Nanobody design against an actinomycete PadR-family regulator

The target is the PadR N-terminal domain-containing transcription regulator from Actinomycetes, possibly one domain of the full protein. Its site combines a helical face with nearby loops, including one near the N-terminus. All structures and outcomes here are computed predictions, untested by experiment.

Target sequence: MAANANGPKGTPQTVAVLRALLDSSTGEMYGTEICAAAGLASGTIHPILARLEGLGWLDSRWEDINPQERGRPRRRYYSLSTQGAESARVLVEQADERRARLQAMRPGLAGGAI

Starting nanobody: DVQLQASGGGSVQAGGSLRLSCVASQNIDSFGAIGWYRQVPGSQRERVALIILDNIIYAGSVEGRFTISRDNAKNSIYLQMNNLKPEDSAVYYCRALGYRSYWGQGTQVTVSS

A model of the two together, with the target as the first chain:
Amino acid sequence: MAANANGPKGTPQTVAVLRALLDSSTGEMYGTEICAAAGLASGTIHPILARLEGLGWLDSRWEDINPQERGRPRRRYYSLSTQGAESARVLVEQADERRARLQAMRPGLAGGAI
Amino acid sequence: DVQLQASGGGSVQAGGSLRLSCVASQNIDSFGAIGWYRQVPGSQRERVALIILDNIIYAGSVEGRFTISRDNAKNSIYLQMNNLKPEDSAVYYCRALGYRSYWGQGTQVTVSS
């Protein structure tokens, strides 16, 4: 992958983030949920979220709570915009097709990985 | 406001080649996805080739025959179409996906048998 000043694009990490958001049952997720669903660390997730938000693929909002009353920081929730969801589906589908092609070439090895 | 201008369409016999160009009014690096769609009258627009977050995706019907490329210095993308078939006849549109979906005006490709 060629590096650029804006960080990774279209990487497996970005696909994992988009897949997590597409699969969300509520339609939005906060940072910790995204980390868990994508299997990625916070330091990896936040640049990806910032990039996707900058492209208009994500919307975000802050939780409406008083942190002192709740004993925790406010959460920032992310959701796919209409155009972001369309784009995310295209990219995730392409990644799934590539994975299926690799499994067809080496079915016992690719299909056995957890 | 984003403007996309497509050109390079025309008539060609089956087996021939054409190269489409699309010029954007702003830096194409600012889009998360940019590429080509086509439409036959009475049908929906279908994706032909797309550059999306450093990945290139082709429709199965054009894979191996069409090549999408970009030239950031000219704010342009191209579609090299080789071994053209009558079923490739359509109006071709360039599309950019950023904060919203932007479409260029179409350019007609006609492939005669």
């Amino acid at each position: 992958m060629a590096a650029n000043a804006n960080g990774p694009k279209g990487t497996p990490q970005t696909v994992a983030v988009l897949r997590a958001l597409l699969d969300s049952s509520t339609g939005e997720m906060y940072g910790t949920e995204i980390c868990a669903a994508a299997g990625l660390a916070s330091g990896t997730i936040h640049p990806i979220l910032a990039r996707l938000e900058g492209l208009g693929w994500l919307d975000s909002r802050w939780e409406d709570i008083n942190p002192q009353e709740r004993g925790r920081p406010r959460r920032r929730y992310y959701s796919l915009s209409t155009q972001g969801a369309e784009s995310a589906r295209v990219l995730v589908e392409q990644a799934d097709e590539r994975r299926a092609r690799l499994q067809a070439m080496r079915p016992g090895l690719a299909g056995g990985a957890i | 406001d984003v403007q996309l201008q497509a050109s390079g369409g025309g008539s060609v016999q089956a087996g021939g080649s054409l190269r489409l160009s699309c010029v954007a009014s702003q830096n194409i690096d600012s889009f998360g996805a940019i590429g080509w769609y086509r439409q036959v009258p009475g049908s929906q627009r279908e994706r032909v080739a797309l550059i999306i977050l450093d990945n290139i995706i082709y429709a199965g019907s054009v894979e191996g025959r069409f090549t999408i490329s970009r030239d950031n210095a000219k704010n342009s993308i191209y579609l090299q179409m080789n071994n053209l078939k009558p079923e490739d006849s359509a109006v071709y549109y360039c599309r950019a996906l950023g904060y919203r979906s932007y479409w260029g005006q179409g350019t007609q490709v006609t492939v005669s048998s």

Numbering is sequential along each chain and follows no antibody scheme. At the start, the binder's CDR2 lies against target Trp57, Val90 and Leu91, while its CDR3 reaches target Gly56 and Glu86. Each step mutates the working design, the best so far, and is compared with it.

Arg95→His/Tyr99→Asn, in CDR3, comes out behind in the prediction. In the starting design, binder Arg95 forms a salt bridge with target Glu86, and binder Tyr99 touches target Gly56 and hydrogen-bonds to the Gly54 backbone. The shorter replacements may not reach these partners, but the variant has no reliable pose to confirm it.

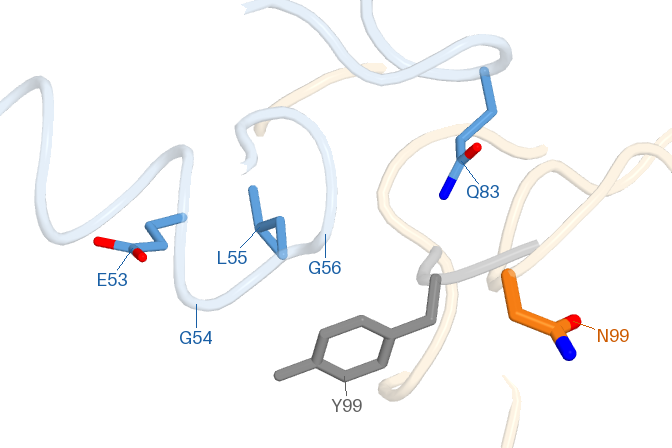
Tyr99→Asn near target Gly54, Leu55 and Gly56, with the old side chain gray, the new one orange and target residues blue. These views use one predicted model apiece and draw its polar contacts as dashes; only those that persist from model to model count as bonds in the text.

With Asp29→Phe/Leu97→Ile, predicted affinity rises. In CDR1, Phe29 meets target Asn4, where the aspartate had no steady partner. In CDR3, Ile97 settles against target Gln83, which the leucine only grazed. Either contact could account for the gain, and both mutations are carried forward.

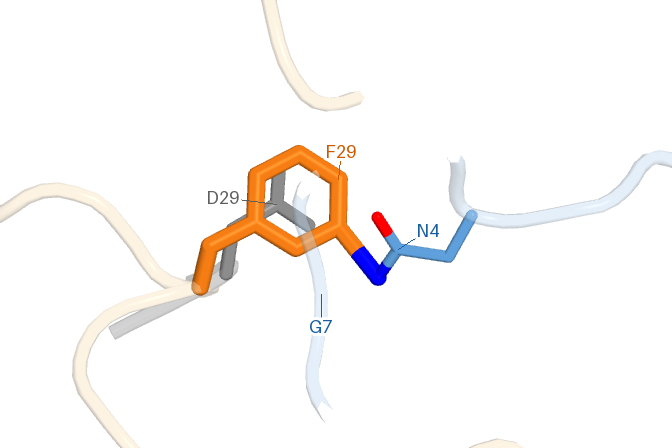
Asp29→Phe near target Asn4 and Gly7.

Phe29→Asp/Gly98→Arg is strongly disfavored by the calculation and yields no dependable pose. Binder Phe29 had touched target Asn4, and Gly98 had skimmed target Leu55, Gly56, Trp57 and Gln83. Since the starting design docks with Asp29, the likelier cause is a long, charged arginine beside that largely nonpolar patch.

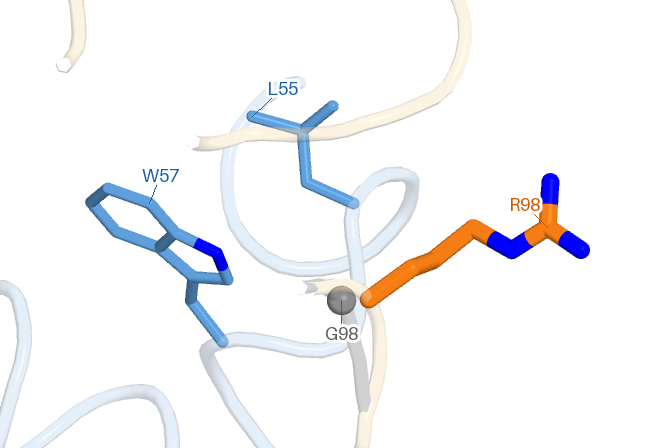
Gly98→Arg laid onto the earlier pose, near target Leu55 and Trp57.

Leu50→Phe/Asp54→Gln/Ile57→Phe, all in CDR2, is predicted to be highly deleterious. The original residues lay, respectively, lightly against target Val90 and against Asn4 and Gln94. Two new rings might crowd the helical face, though no convincing complex emerges to show it.

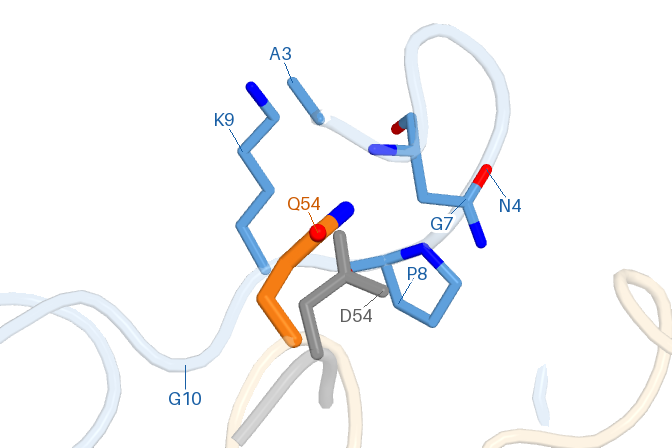
Asp54→Gln laid onto the earlier pose, near target Asn4, Pro8 and Lys9.

Gly32→Asn/Leu53→Met/Ile57→Val comes out far behind in the prediction, without a credible pose. Binder Gly32 had brushed target Leu55 and Trp57, and binder Ile57 had touched Gln94. Binder Leu53 had nestled among target Pro8, Trp57 and Leu91, its backbone hydrogen-bonded to that of Gly10. Crowding at 32 or a poorer fit at 53 is plausible.

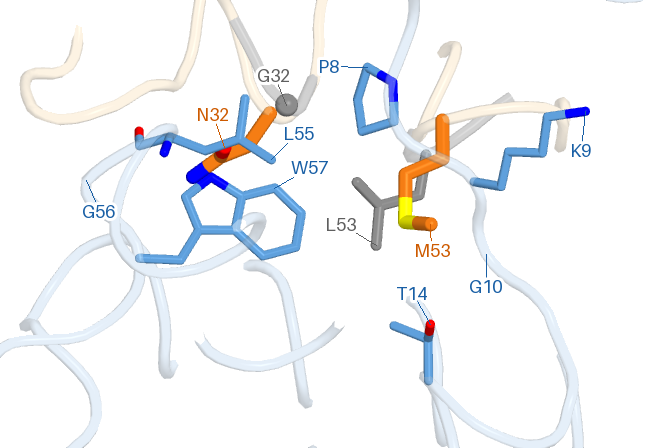
Leu53→Met and Gly32→Asn laid onto the earlier pose, near target Pro8, Gly10, Leu55 and Trp57.

Asn55→Ser/Gly98→Phe is predicted to be very harmful, and the docking becomes uncertain. Binder Asn55 had hydrogen-bonded to the target Gly10 backbone and leaned on Leu91. Serine may be too short to do both, and a rigid ring may not fit where Gly98 skirted target Leu55 and Trp57.

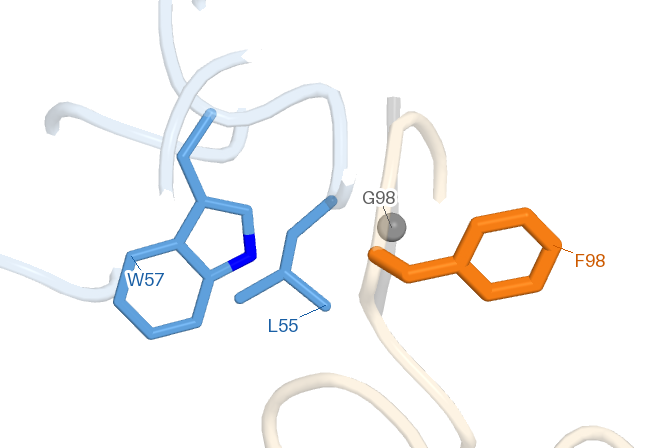
Gly98→Phe laid onto the earlier pose, near target Leu55 and Trp57.

Gly98→Met/Tyr99→Arg is favored by the calculation. Met98 hydrogen-bonds through its backbone to target Trp57. Binder Arg99 keeps the tyrosine's contact with Gly56 and adds a backbone-to-backbone hydrogen bond with target Leu55, while binder Ile57 gains contact with Val90. Position 98 thus accepts a side chain, perhaps best a flexible, uncharged one. Both mutations join the working design.

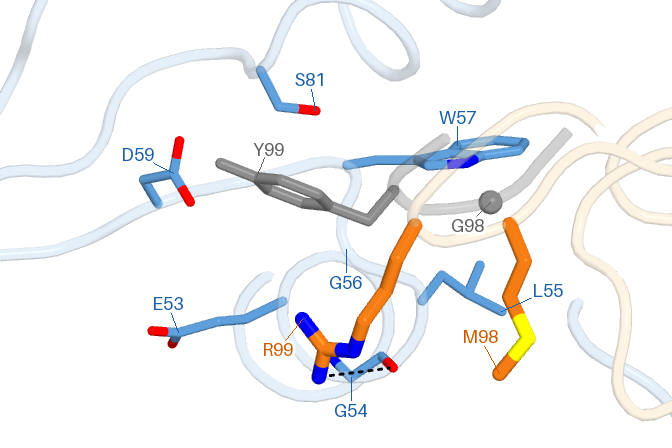
Tyr99→Arg and Gly98→Met near target Leu55, Gly56 and Trp57.

Ser30→Thr/Ile57→Val is predicted to be beneficial, and both are kept. The contacts do not explain why: binder position 30 still just brushes target Leu55, and position 57 still meets Val90 and Gln94. The result suggests that the earlier Gly32→Asn/Leu53→Met/Ile57→Val variant suffered from its other mutations.

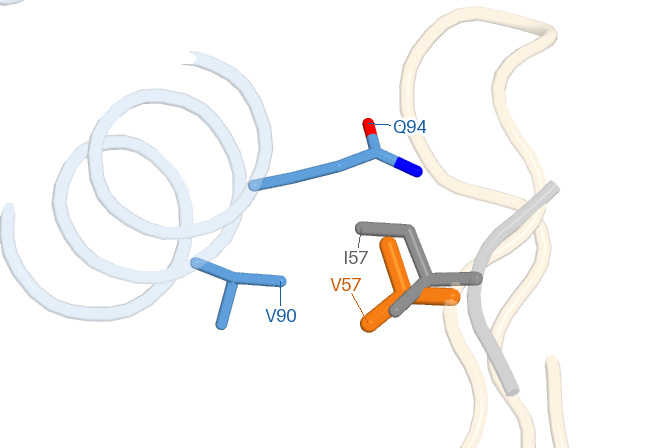
Ile57→Val near target Val90 and Gln94.

Predicted affinity falls sharply with Ile97→Leu/Arg99→Val, and no pose is trustworthy. Binder Ile97 had rested on target Trp57 and Gln83, and Arg99 had hydrogen-bonded to the backbone of target Gly54 and Leu55. The starting design docks with Leu97, so suspicion falls on valine, which is branched near the backbone and has no side-chain hydrogen-bond donor.

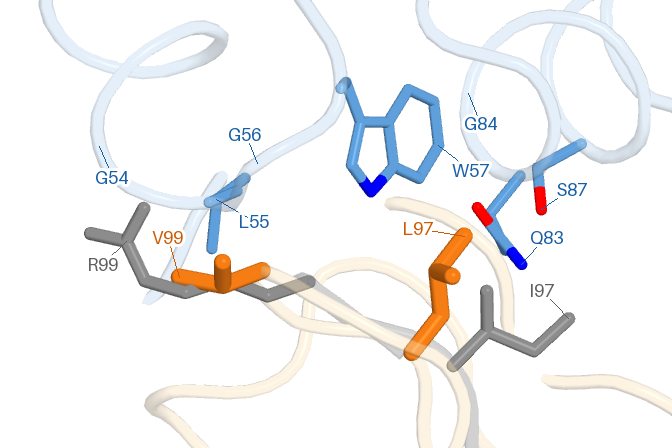
Arg99→Val and Ile97→Leu near target Gly54, Leu55, Trp57 and Gln83.

The calculation heavily disfavors Leu53→Ile/Asn55→Trp. Both original residues hydrogen-bonded to target Gly10 and touched Leu91, with Leu53 also meeting Pro8, Lys9 and Trp57. The variant cannot be placed with confidence. Altered branching and a bulky indole may disturb this closely fitted part of CDR2.

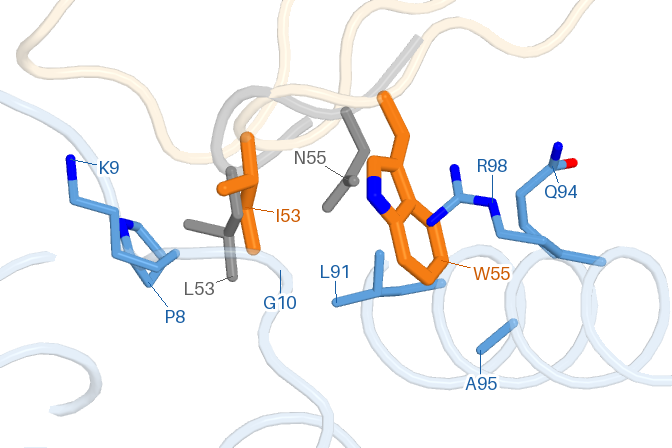
Asn55→Trp and Leu53→Ile near target Pro8, Gly10 and Leu91.

Phe29→Gln/Leu50→Met is predicted to be roughly neutral and is not adopted. Binder Gln29 touches target Asn6, where phenylalanine had most recently touched Ala5, and Met50 loses the leucine's faint contact with Val90. Binder Ile52 also loses target Ser87, and Val57 loses Gln94. Position 29 apparently does not require a ring.

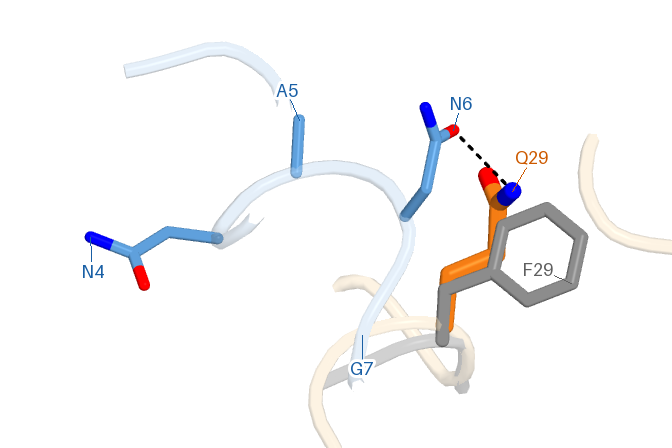
Phe29→Gln near target Ala5 and Asn6.

Asp54→Glu/Arg95→Ala is predicted to be strongly deleterious. Binder Glu54 stays against target Lys9 and gains a salt bridge with Arg51, and binder Arg99 gains one with Asp59. However, Ala95 gives up the arginine's salt bridge with target Glu86 and hydrogen bond to Gln83. Binder Ile97 also loses Trp57, and Arg99 its backbone bond with target Leu55. The new charge pairs seem unable to offset a loosened CDR3.

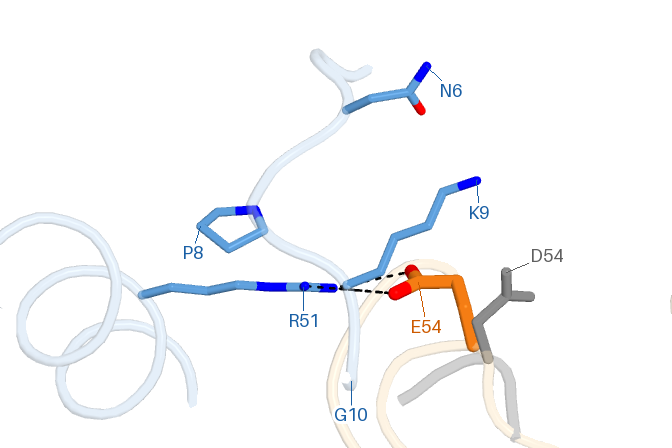
Asp54→Glu near target Lys9 and Arg51.

Ile52→Tyr/Asp54→Gly/Val57→Gly falls far behind in the prediction, with no well-defined pose. Binder Ile52 had fitted among target Trp57, Ser87, Val90 and Leu91, where tyrosine may be too large. The glycines remove side chains that met target Lys9, Val90 and Gln94, and probably make CDR2 floppier.

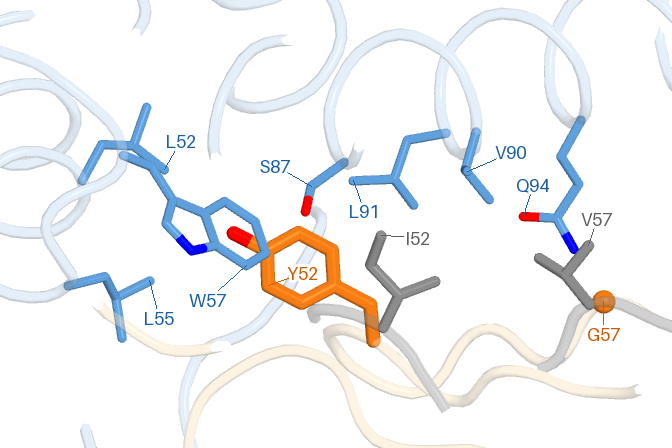
Ile52→Tyr and Val57→Gly laid onto the earlier pose, near target Trp57, Val90, Leu91 and Gln94.

With Leu53→Asn/Asp54→Met/Asn55→Glu, predicted affinity drops steeply and the binder docks differently. The original trio held target residues Pro8 to Gly10, along with Trp57 and Leu91. Now binder Asn53 meets target Gln103, Met54 has no steady partner, and Glu55 forms a salt bridge with the target's Arg99. Losing the nonpolar leucine may help release the original pose.

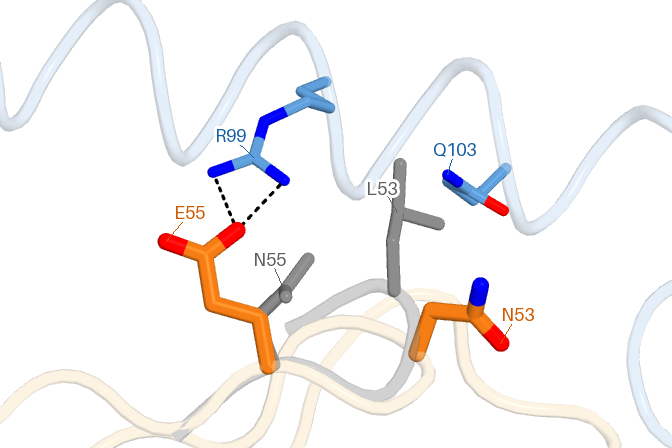
Leu53→Asn and Asn55→Glu near target Arg99 and Gln103, with the old binder laid onto the new pose.

Phe29→Ile/Ala33→Gly/Arg99→His comes out ahead in the prediction, and all three are retained. Binder Ile29 touches target Asn6 in place of Ala5, and Gly33 only grazes Trp57, which alanine had pressed against. His99 keeps the backbone bond with target Leu55 but drops the arginine's contacts with Gly54 and Gly56. These thinner contacts do not explain the gain.

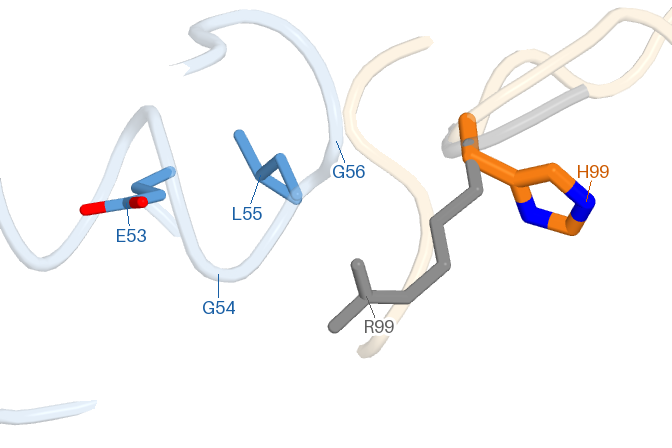
Arg99→His near target Gly54, Leu55 and Gly56.

Gly32→Arg/Val57→Thr is predicted to be very harmful and leaves the pose unresolved. Arginine adds bulk and charge where binder Gly32 brushed target Leu55 and Trp57, and threonine adds polarity where Val57 met Gln94. Both variants that enlarge position 32 fare badly, hinting at limited room, though neither isolates it.

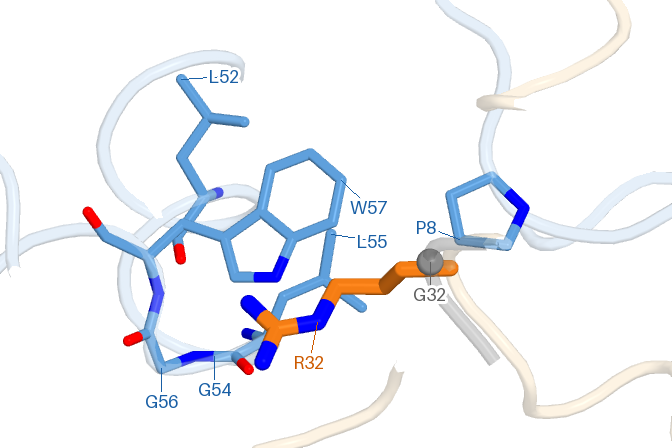
Gly32→Arg laid onto the earlier pose, near target Leu55 and Trp57.

The best design overall is the one produced by Phe29→Ile/Ala33→Gly/Arg99→His. It comes out far ahead of the start in the prediction, with a confidently modelled interface, and carries Asp29→Ile/Ser30→Thr/Ala33→Gly/Ile57→Val/Leu97→Ile/Gly98→Met/Tyr99→His.

Final nanobody: DVQLQASGGGSVQAGGSLRLSCVASQNIITFGGIGWYRQVPGSQRERVALIILDNIVYAGSVEGRFTISRDNAKNSIYLQMNNLKPEDSAVYYCRAIMHRSYWGQGTQVTVSS

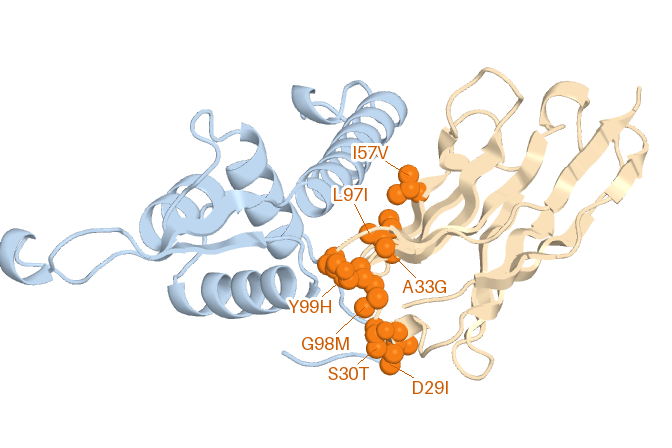
The final complex, with the target pale blue, the binder pale orange and side chains that differ from the start as orange spheres.

The predictions favor an aliphatic CDR2 core, with binder Ile52 and Leu53 against target Trp57 and Leu91, and isoleucine or valine at 57 by Gln94. Binder Leu53 and Asn55 hydrogen-bond to target Gly10, with Asp54 beside Lys9. In CDR3, they favor Arg95 opposite target Glu86, Ile97 against Trp57 and Gln83, and Met98 with histidine or arginine at 99, whose backbones bond to target Trp57 and Leu55. Binder position 29 accepts varied uncharged side chains. At the rim, the binder's framework adds Arg47 against target Val90, Glu63 paired with Arg101, and Arg70 and Asn72 at Asn6.

Because mutations came in groups, the cautions are inferences. The predictions argue against enlarging binder Gly32, replacing Arg95, Leu53 or Asn55, putting large aromatics into the CDR2 core, and placing arginine or phenylalanine at 98 or valine at 99.